Substitutions in a minibinder against the acetylase RimI

Target, ribosomal protein S18 acetylase RimI from Cohaesibacter gelatinilyticus: MTQFNTNCSVTIGPILRKDWPFLSEVELSAAQLFKDSPYPELASSAACTGDAVEQHFATGGLGWSAKTAEGALAGFIIAHRVGASDLHIDELSVGADYQGQGIGTSLLDHCIKEAKPQSFDALFLTTYSDIAWNGPFYARHGFEIIPTETQPYWLRDIVSREIAAGANTQSRIAMRLDL

Starting binder, 66 residues: MLSEEEIREARGLYFYHRLIFNKQIKILEARAEKDGTEEAKEAYKKVKEEYKKLQKEFGEFIAAAQ

Backbone model:
């Protein structure tokens, strides 16, 4: 009988240049969760292609990886500074084979831990409120939904651009964590 | 006029917007090819127009900042 509860030991560290070509593969793998969501089209696309990843880091973006003992990339988180002291989480992905093992929590916890000594005031993200697992995951980490009228201007611009790109107007929300 | 930090932040925001558009463009292109409906074709056309507008706006921003 194959052991079904084998935990994958991962190490969290900075995303290295050699990791860049593999981020989209992880993102696509992670996106399989969307097949049974209100947005199944999300399961077949990844944004973290080589050029996009290069530009993220060239503009001072942050990022951390979760790697297995064998060096396989199990997951990643990337974020960029916005405004005076805010950090926006751009993507948090855990490959399908590694989901359900706390790796997403470990990546998010590490991002929060690294942000605090850098004088960031808050973390932000956008997500879909009607995807059953996204909102609760971030809420457990202290993120709260913020209404449009209290969002900083740059965050309203992000949401507006996502809607212009096809995001659902009613269900696309922003969340904030005070650091 | 703008500080290096302000330019770097603007570039970061622009490239995040590119991530959003690139993902959606691929999805809508595939849908337009598979479905062939006028609604699917129009959605694809619209998102490409919005992406070109973003690219133009950012190009103008960078030219003015240099």
């Amino acid at each position: 009988m194959t052991q079904f509860n084998t935990n994958c030991s991962v190490t969290i560290g900075p995303i290295l240049r050699k990791d860049w070509p593999f981020l989209s593969e992880v993102e696509l793998s992670a996106a399989q969760l969307f097949k049974d969501s209100p947005y199944p089209e999300l399961a077949s696309s990844a944004a973290c292609t080589g050029d996009a990843v290069e530009q993220h880091f060239a503009t001072g973006g942050l990022g951390w990886s979760a790697k297995t003992a064998e060096g396989a990339l199990a997951g990643f988180i990337i974020a960029h500074r916005v405004g005076a002291s805010d950090l926006h989480i751009d993507e948090l992905s855990v490959g399908a084979d590694y989901q359900g093992q706390g790796i997403g929590t470990s990546l998010l916890d590490h991002c929060i831990k690294e942000a605090k000594p850098q004088s960031f005031d808050a973390l932000f993200l956008t997500t879909y409120s009607d995807i059953a697992w996204n909102g609760p995951f971030y809420a457990r980490h202290g993120f709260e939904i913020i209404p449009t009228e209290t969002q900083p201007y740059w965050l309203r611009d992000i949401v507006s651009r996502e809607i212009a790109a096809g995001a659902n107007t009613q269900s696309r929300i922003a969340m904030r964590l005070d650091l | 006029m703008l500080s290096e930090e302000e330019i770097r932040e603007a570039r970061g925001l622009y490239f995040y917007h590119r991530l959003i558009f690139n993902k959606q463009i691929k999805i809508l292109e595939a849908r337009a090819e598979k479905d062939g409906t006028e609604e699917a074709k129009e959605a694809y056309k619209k998102v490409k127009e919005e992406y070109k507008k973003l690219q133009k706006e950012f190009g103008e921003f960078i030219a003015a900042a240099q």

The site on the target included helical stretches around Leu42, Gln55 and Trp154 to Ala165, a loop from Ser45 to Thr49, and strand residues around His80. All structures and outcomes here came from computational assessment of the interface, with nothing measured experimentally. Each variant was compared with the baseline, the best design up to that point, beginning with a starting binder that could not be placed reliably on the target.

1. L13R ranked higher and became the baseline. With leucine at this position in the binder's first helix there had been no dependable binding mode. Arg13 lay against target Trp154 and formed a salt bridge with Asp157. Arginine's long stem and charged tip plausibly suited an aromatic ring with an acid beside it.

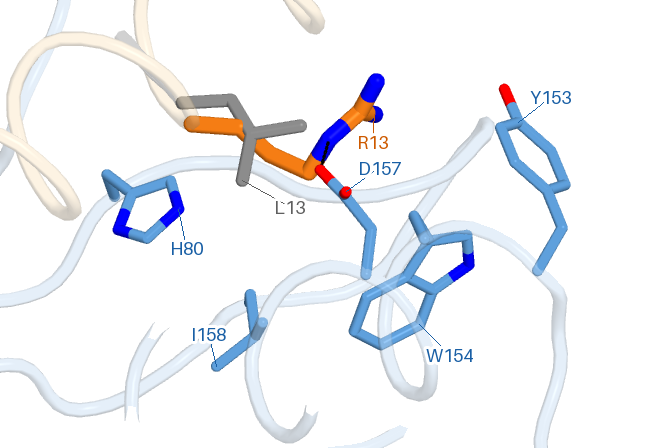
L13R near target Trp154 and Asp157, with the old side chain gray, the new one orange and target residues blue. These views use one predicted model apiece and draw its polar contacts as dashes; some don't hold up in repeat predictions, and the text doesn't count them.

2. L54Y weakened the modelled interaction and was dropped. In the binder's second helix, Leu54 had rested against target Arg161, and tyrosine did the same. The larger ring found no new partner, but the contacts did not explain the decline.

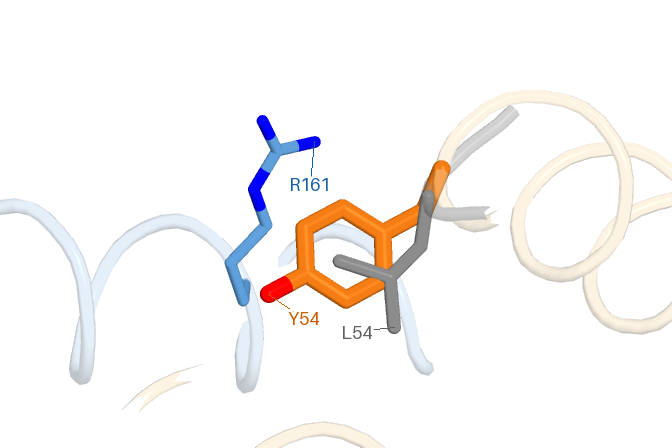
L54Y beside target Arg161.

3. E9N+K23F ranked far worse, so the baseline stayed. Binder Glu9 had contacted target Val82, while Lys23 had paired with Glu27, hydrogen-bonded to the Ser45 backbone and lain along Ser45 and Ala47. The variant had no reliable placement. Phenylalanine could supply neither of lysine's polar interactions, a possible cause, although the substitutions were not separated.

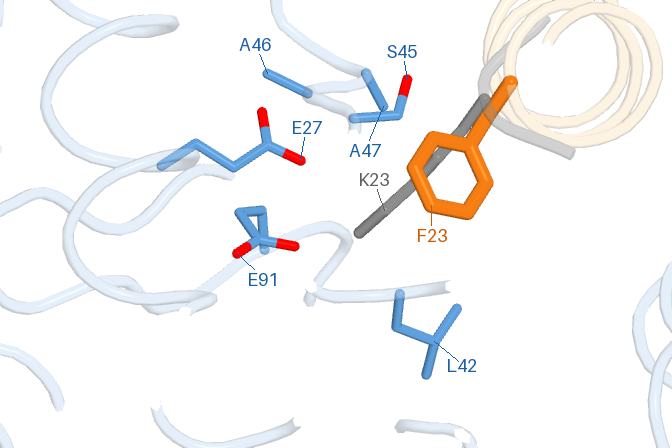
K23F among target Glu27, Ser45, Ala46 and Ala47.

4. With L54D, predicted affinity decreased, and leucine was retained. Aspartate made a salt bridge to target Arg161, and binder Lys23 gained one to Glu91. However, binder Arg13, His17 and Phe21 lost their packing against target Trp154, Ile158 and Ala164, respectively. The new charge pairs apparently did not make up for that.

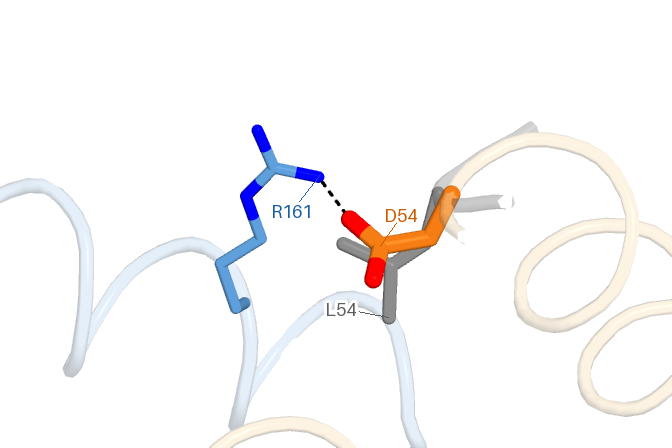
L54D next to target Arg161.

5. R11Y+R18K+V47I+E50L left the ranking about level and was not adopted. Binder Tyr11 leaned on target Thr59, which arginine had only grazed, and Arg8 reached Gly60. Lys18 kept the hydrogen bond to target Gln55 but lacked arginine's salt bridge to Asp51. In the second helix, Ile47 met target Ala165 as valine had, while Leu50 made less contact with Ala164 than glutamate. Gains and losses may have cancelled.

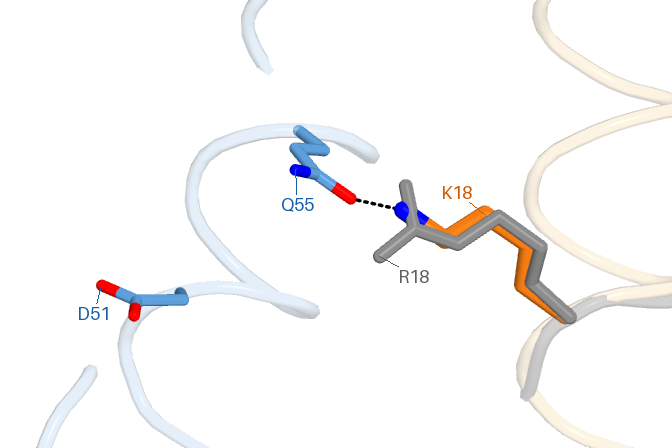
R18K near target Asp51 and Gln55.

6. Q24M+E57Y was predicted to be severely damaging and was discarded. Binder Gln24 had sat against target Ala165, and Glu57 had formed a salt bridge with Arg161. Afterwards the binder could not be positioned with confidence. Removing that charge pair was a plausible cause, but methionine could also have contributed.

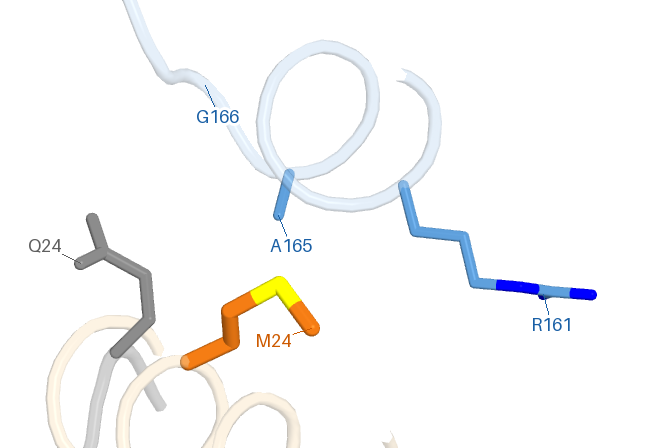
Q24M near target Arg161, Ala165 and Gly166.

7. F15L+L19M made the modelled interaction much stronger, and both were carried forward. Binder Leu15 covered target Gln55 and Thr59, as phenylalanine had. Met19 kept leucine's contact with Ala47 and also reached Ala52. Elsewhere, binder His17 settled against target Asp157 and Lys23 against Ala46. A smaller residue at 15 and a flexible one at 19 may together have let the helix seat more closely.

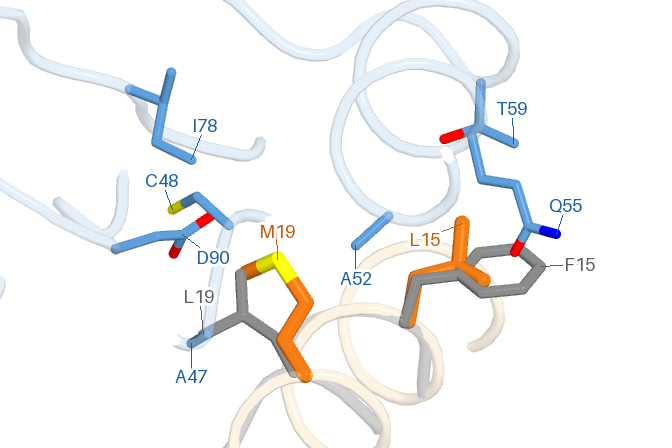
F15L+L19M with target Ala47, Ala52, Gln55 and Thr59.

8. E9R made no appreciable difference to predicted affinity, and the baseline stood. Arginine retained glutamate's contacts with target Val82 and Gly83 and added a hydrogen bond to the Gly83 backbone. Meanwhile, packing of binder His17 on target Asp157 and of Ile27 on Leu42 was lost. The neutral result of a charge reversal suggested that position 9 did not need an acid.

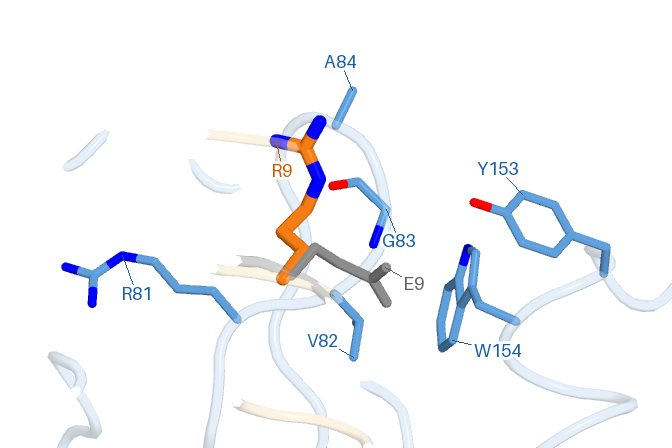
E9R beside target Arg81, Val82 and Gly83.

9. E9W+R13H+M19F+L54Y ranked far lower and was rejected. Binder Trp9 contacted target Arg81 in place of Val82 and Gly83. His13 kept Ile158 and hydrogen-bonded to His80, but gave up arginine's Trp154 contact and Asp157 salt bridge. Phe19 reached Ala47 but no longer Ala52, and Tyr54 stayed on Arg161. Binder Arg8 gained contact with target Thr59, while Arg11, Lys23 and Ile27 lost packing. Only L54Y had been tried alone, unfavorably, so the blame could not be apportioned.

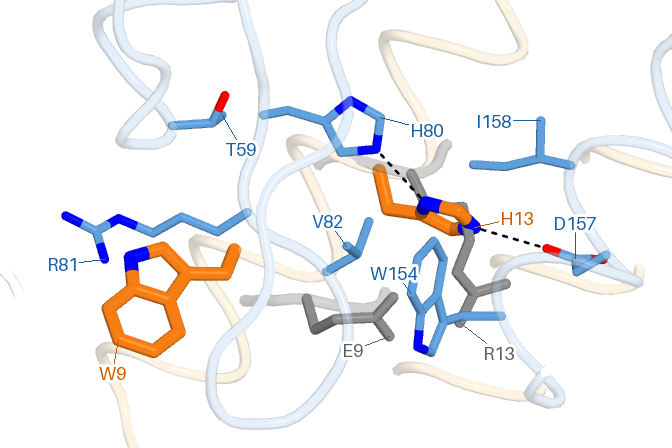
R13H and E9W near target His80, Arg81, Trp154 and Asp157.

10. Predicted affinity fell sharply with R13Q+E57L, which was not kept. Binder Arg13 had lain against target Trp154 and Ile158 and paired with Asp157, while Glu57 had paired with Arg161. The neutral replacements could form neither salt bridge, and no trustworthy binding mode emerged. Either loss, or both, may have been responsible.

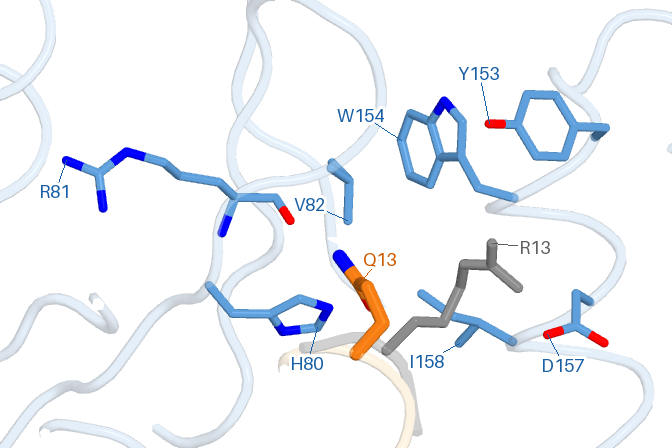
R13Q laid onto the earlier design's pose, near target Trp154, Asp157 and Ile158.

11. Q24F+L28R was predicted to be advantageous and became the baseline. Binder Phe24 extended glutamine's contact with target Ala165 to include Leu42 and Gly166. Position 28 stayed marginal, brushing Gly166 instead of Ala165, and binder Arg18 lost its hydrogen bond to target Gln55. The ring covering a nonpolar patch seemed the likelier source of the gain, though it was not tested alone.

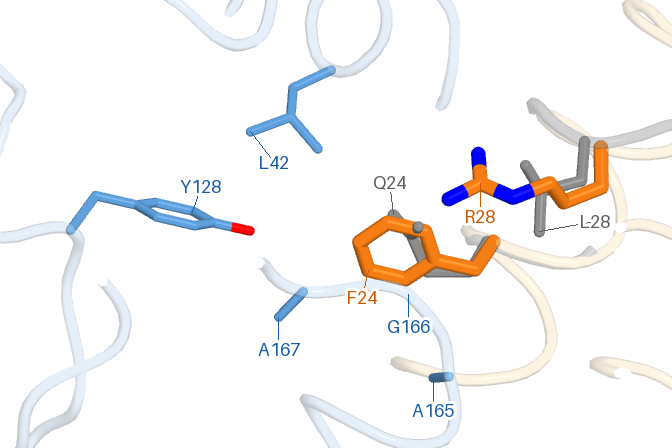
Q24F+L28R near target Leu42, Ala165 and Gly166.

12. R8Q+E9N was predicted to be tolerated, without a clear gain, and was set aside. Binder position 8 only skimmed target Thr59 with either side chain. Asn9 traded packing on Val82 and Gly83 for contact with Arg81 and a hydrogen bond to the Gly83 backbone. This tolerance pointed toward K23F as the problem in variant 3, although the baselines differed.

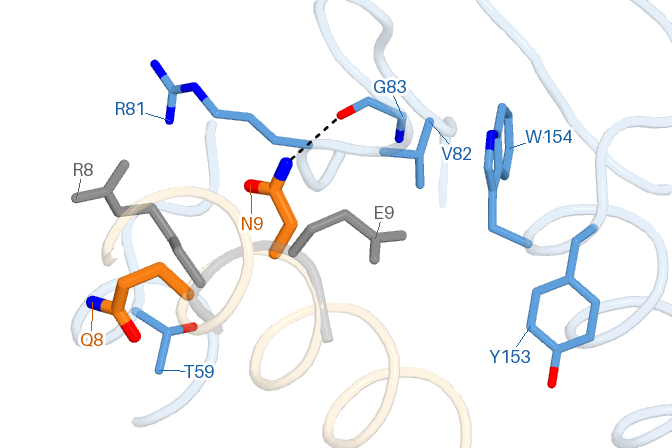
R8Q+E9N near target Thr59, Arg81 and Gly83.

13. S3T+E57D ranked about the same, leaving the baseline unchanged. Binder position 3, in a loop, had no consistent target contact before or after. Asp57 preserved the salt bridge with target Arg161, suggesting that charge mattered more than length there. Binder Arg8 came near the like-charged target Arg81, and Met19 and Ile20 lost contact with Cys48 and Glu162, respectively, at no evident net cost.

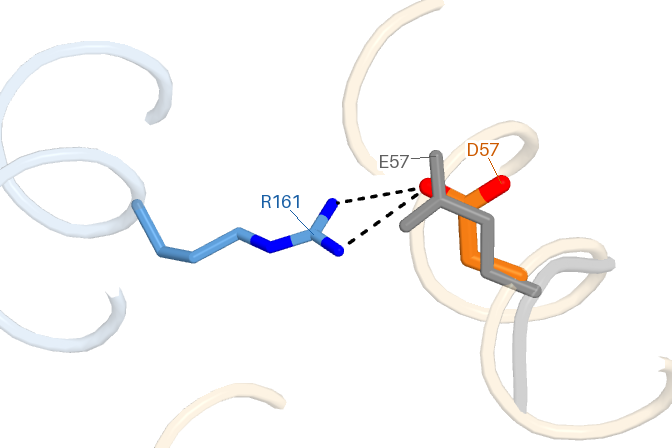
E57D beside target Arg161.

14. The modelled interaction got weaker with R13F+L15Y, and neither was retained. Binder Phe13 contacted target Asp157, Ile158 and Arg161 but lost Trp154 and the salt bridge. Tyr15 met Gln55 and Thr59 just as leucine had. Binder His17 also lost its hydrogen bond to target Asp157, Glu9 its contact with Val82, and Tyr16 its contact with Ile158. Nonpolar bulk at 13 probably could not replace arginine's charge, though the ring at 15 may have hurt too.

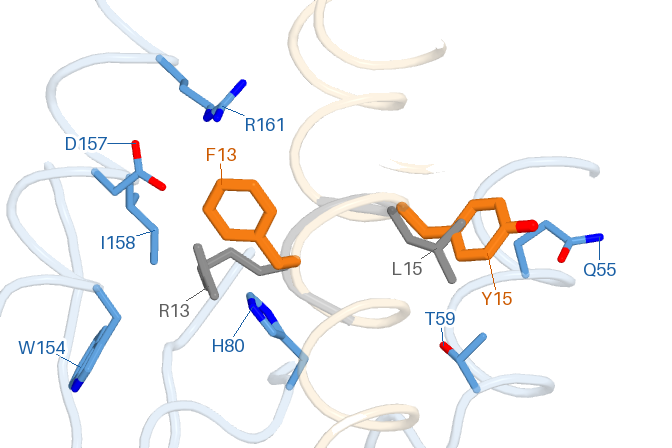
R13F+L15Y with target Gln55, Thr59, Trp154 and Asp157.

15. E9N+G12L+H17L+K26R increased predicted affinity, and all were carried forward. Binder Gly12 had scarcely reached target His80, whereas Leu12 fitted against Thr59, Gly60 and His80. Arg26 turned lysine's slight contact with target Ser45 into hydrogen bonds to Ser45 and the Ala46 backbone. Asn9 behaved as in variant 12. Leu17 kept Arg161 but gave up histidine's interactions with Asp157 and Ile158, and binder Ile20 lost contact with target Glu162. Filling the space at 12 and bonding to the loop were plausible gains, but neither was isolated.

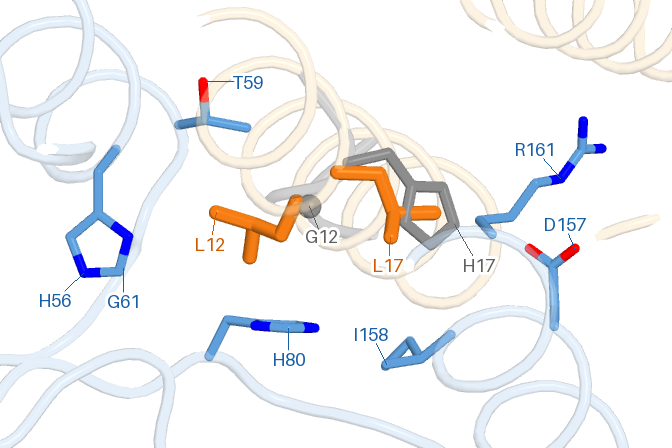
H17L and G12L near target Thr59, His80 and Arg161.

16. F21E was predicted to be highly damaging, so phenylalanine stayed. The binder's ring had covered target Arg161, Ala164 and Ala165, and with glutamate no convincing placement remained. Despite the nearby positive charge, this patch apparently called for nonpolar contact with the alanines and the arginine's stem.

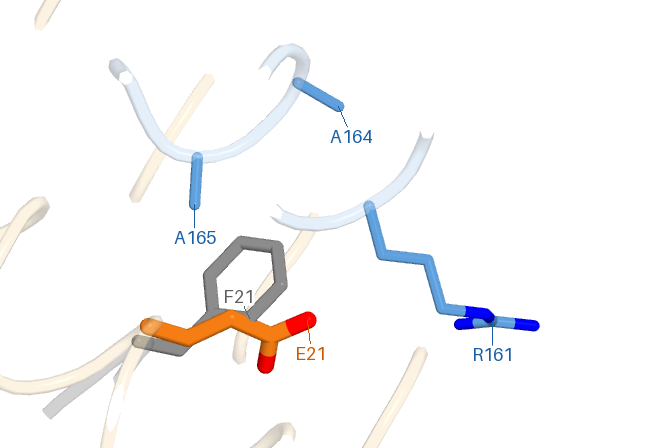
F21E beside target Arg161, Ala164 and Ala165.

17. E5Q ranked essentially level with the baseline and was not taken up. Binder Glu5 had no persistent target contact, and glutamine only brushed target Arg81, consistent with a position at the edge of the interface.

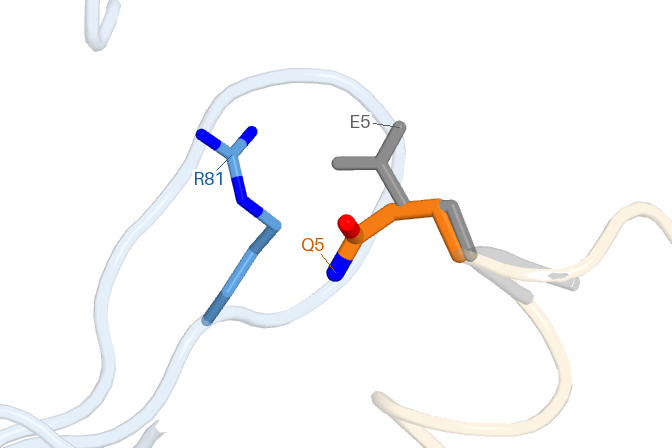
E5Q near target Arg81.

The best design was variant 15, carrying E9N+G12L+L13R+F15L+H17L+L19M+Q24F+K26R+L28R. It ranked far above the start and had a confidently predicted interface.

Its sequence: MLSEEEIRNARLRYLYLRMIFNKFIRIREARAEKDGTEEAKEAYKKVKEEYKKLQKEFGEFIAAAQ

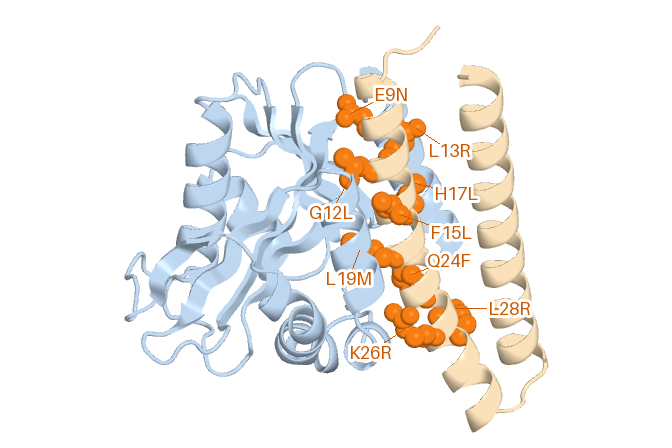
The final complex, with the target pale blue, the binder pale orange and side chains that differ from the start as orange spheres.

Overall, the predictions favored a binder whose first helix carried most of the interface. The clearest preferences, each from a single substitution, were for Arg13, facing target Trp154, Asp157 and Ile158, and Phe21, over target Arg161, Ala164 and Ala165. Evidence from combined substitutions supported nonpolar side chains along the same helix: Leu12 by target Thr59 and His80, Leu15 on Gln55 and Thr59, Met19 by Ala47 and Ala52, and Phe24 between Leu42 and Ala165. Long basic residues at binder positions 23 and 26 appeared to suit the target's Ser45 to Ala47 loop. Binder Tyr16, hydrogen-bonded to target Glu162, and Ile27, against Leu42, also sat in the interface but were never varied.

On the second helix, the predictions favored Leu54 and an acid at 57, both meeting target Arg161, while positions 3, 5 and 8 near the binder's N-terminus seemed permissive. They argued against replacing Arg13, removing the charge at 23 or 57, and putting tyrosine at 54. Above all, they disfavored swapping the nonpolar side chains at 21 or 54 for acids, even with target Arg161 close by.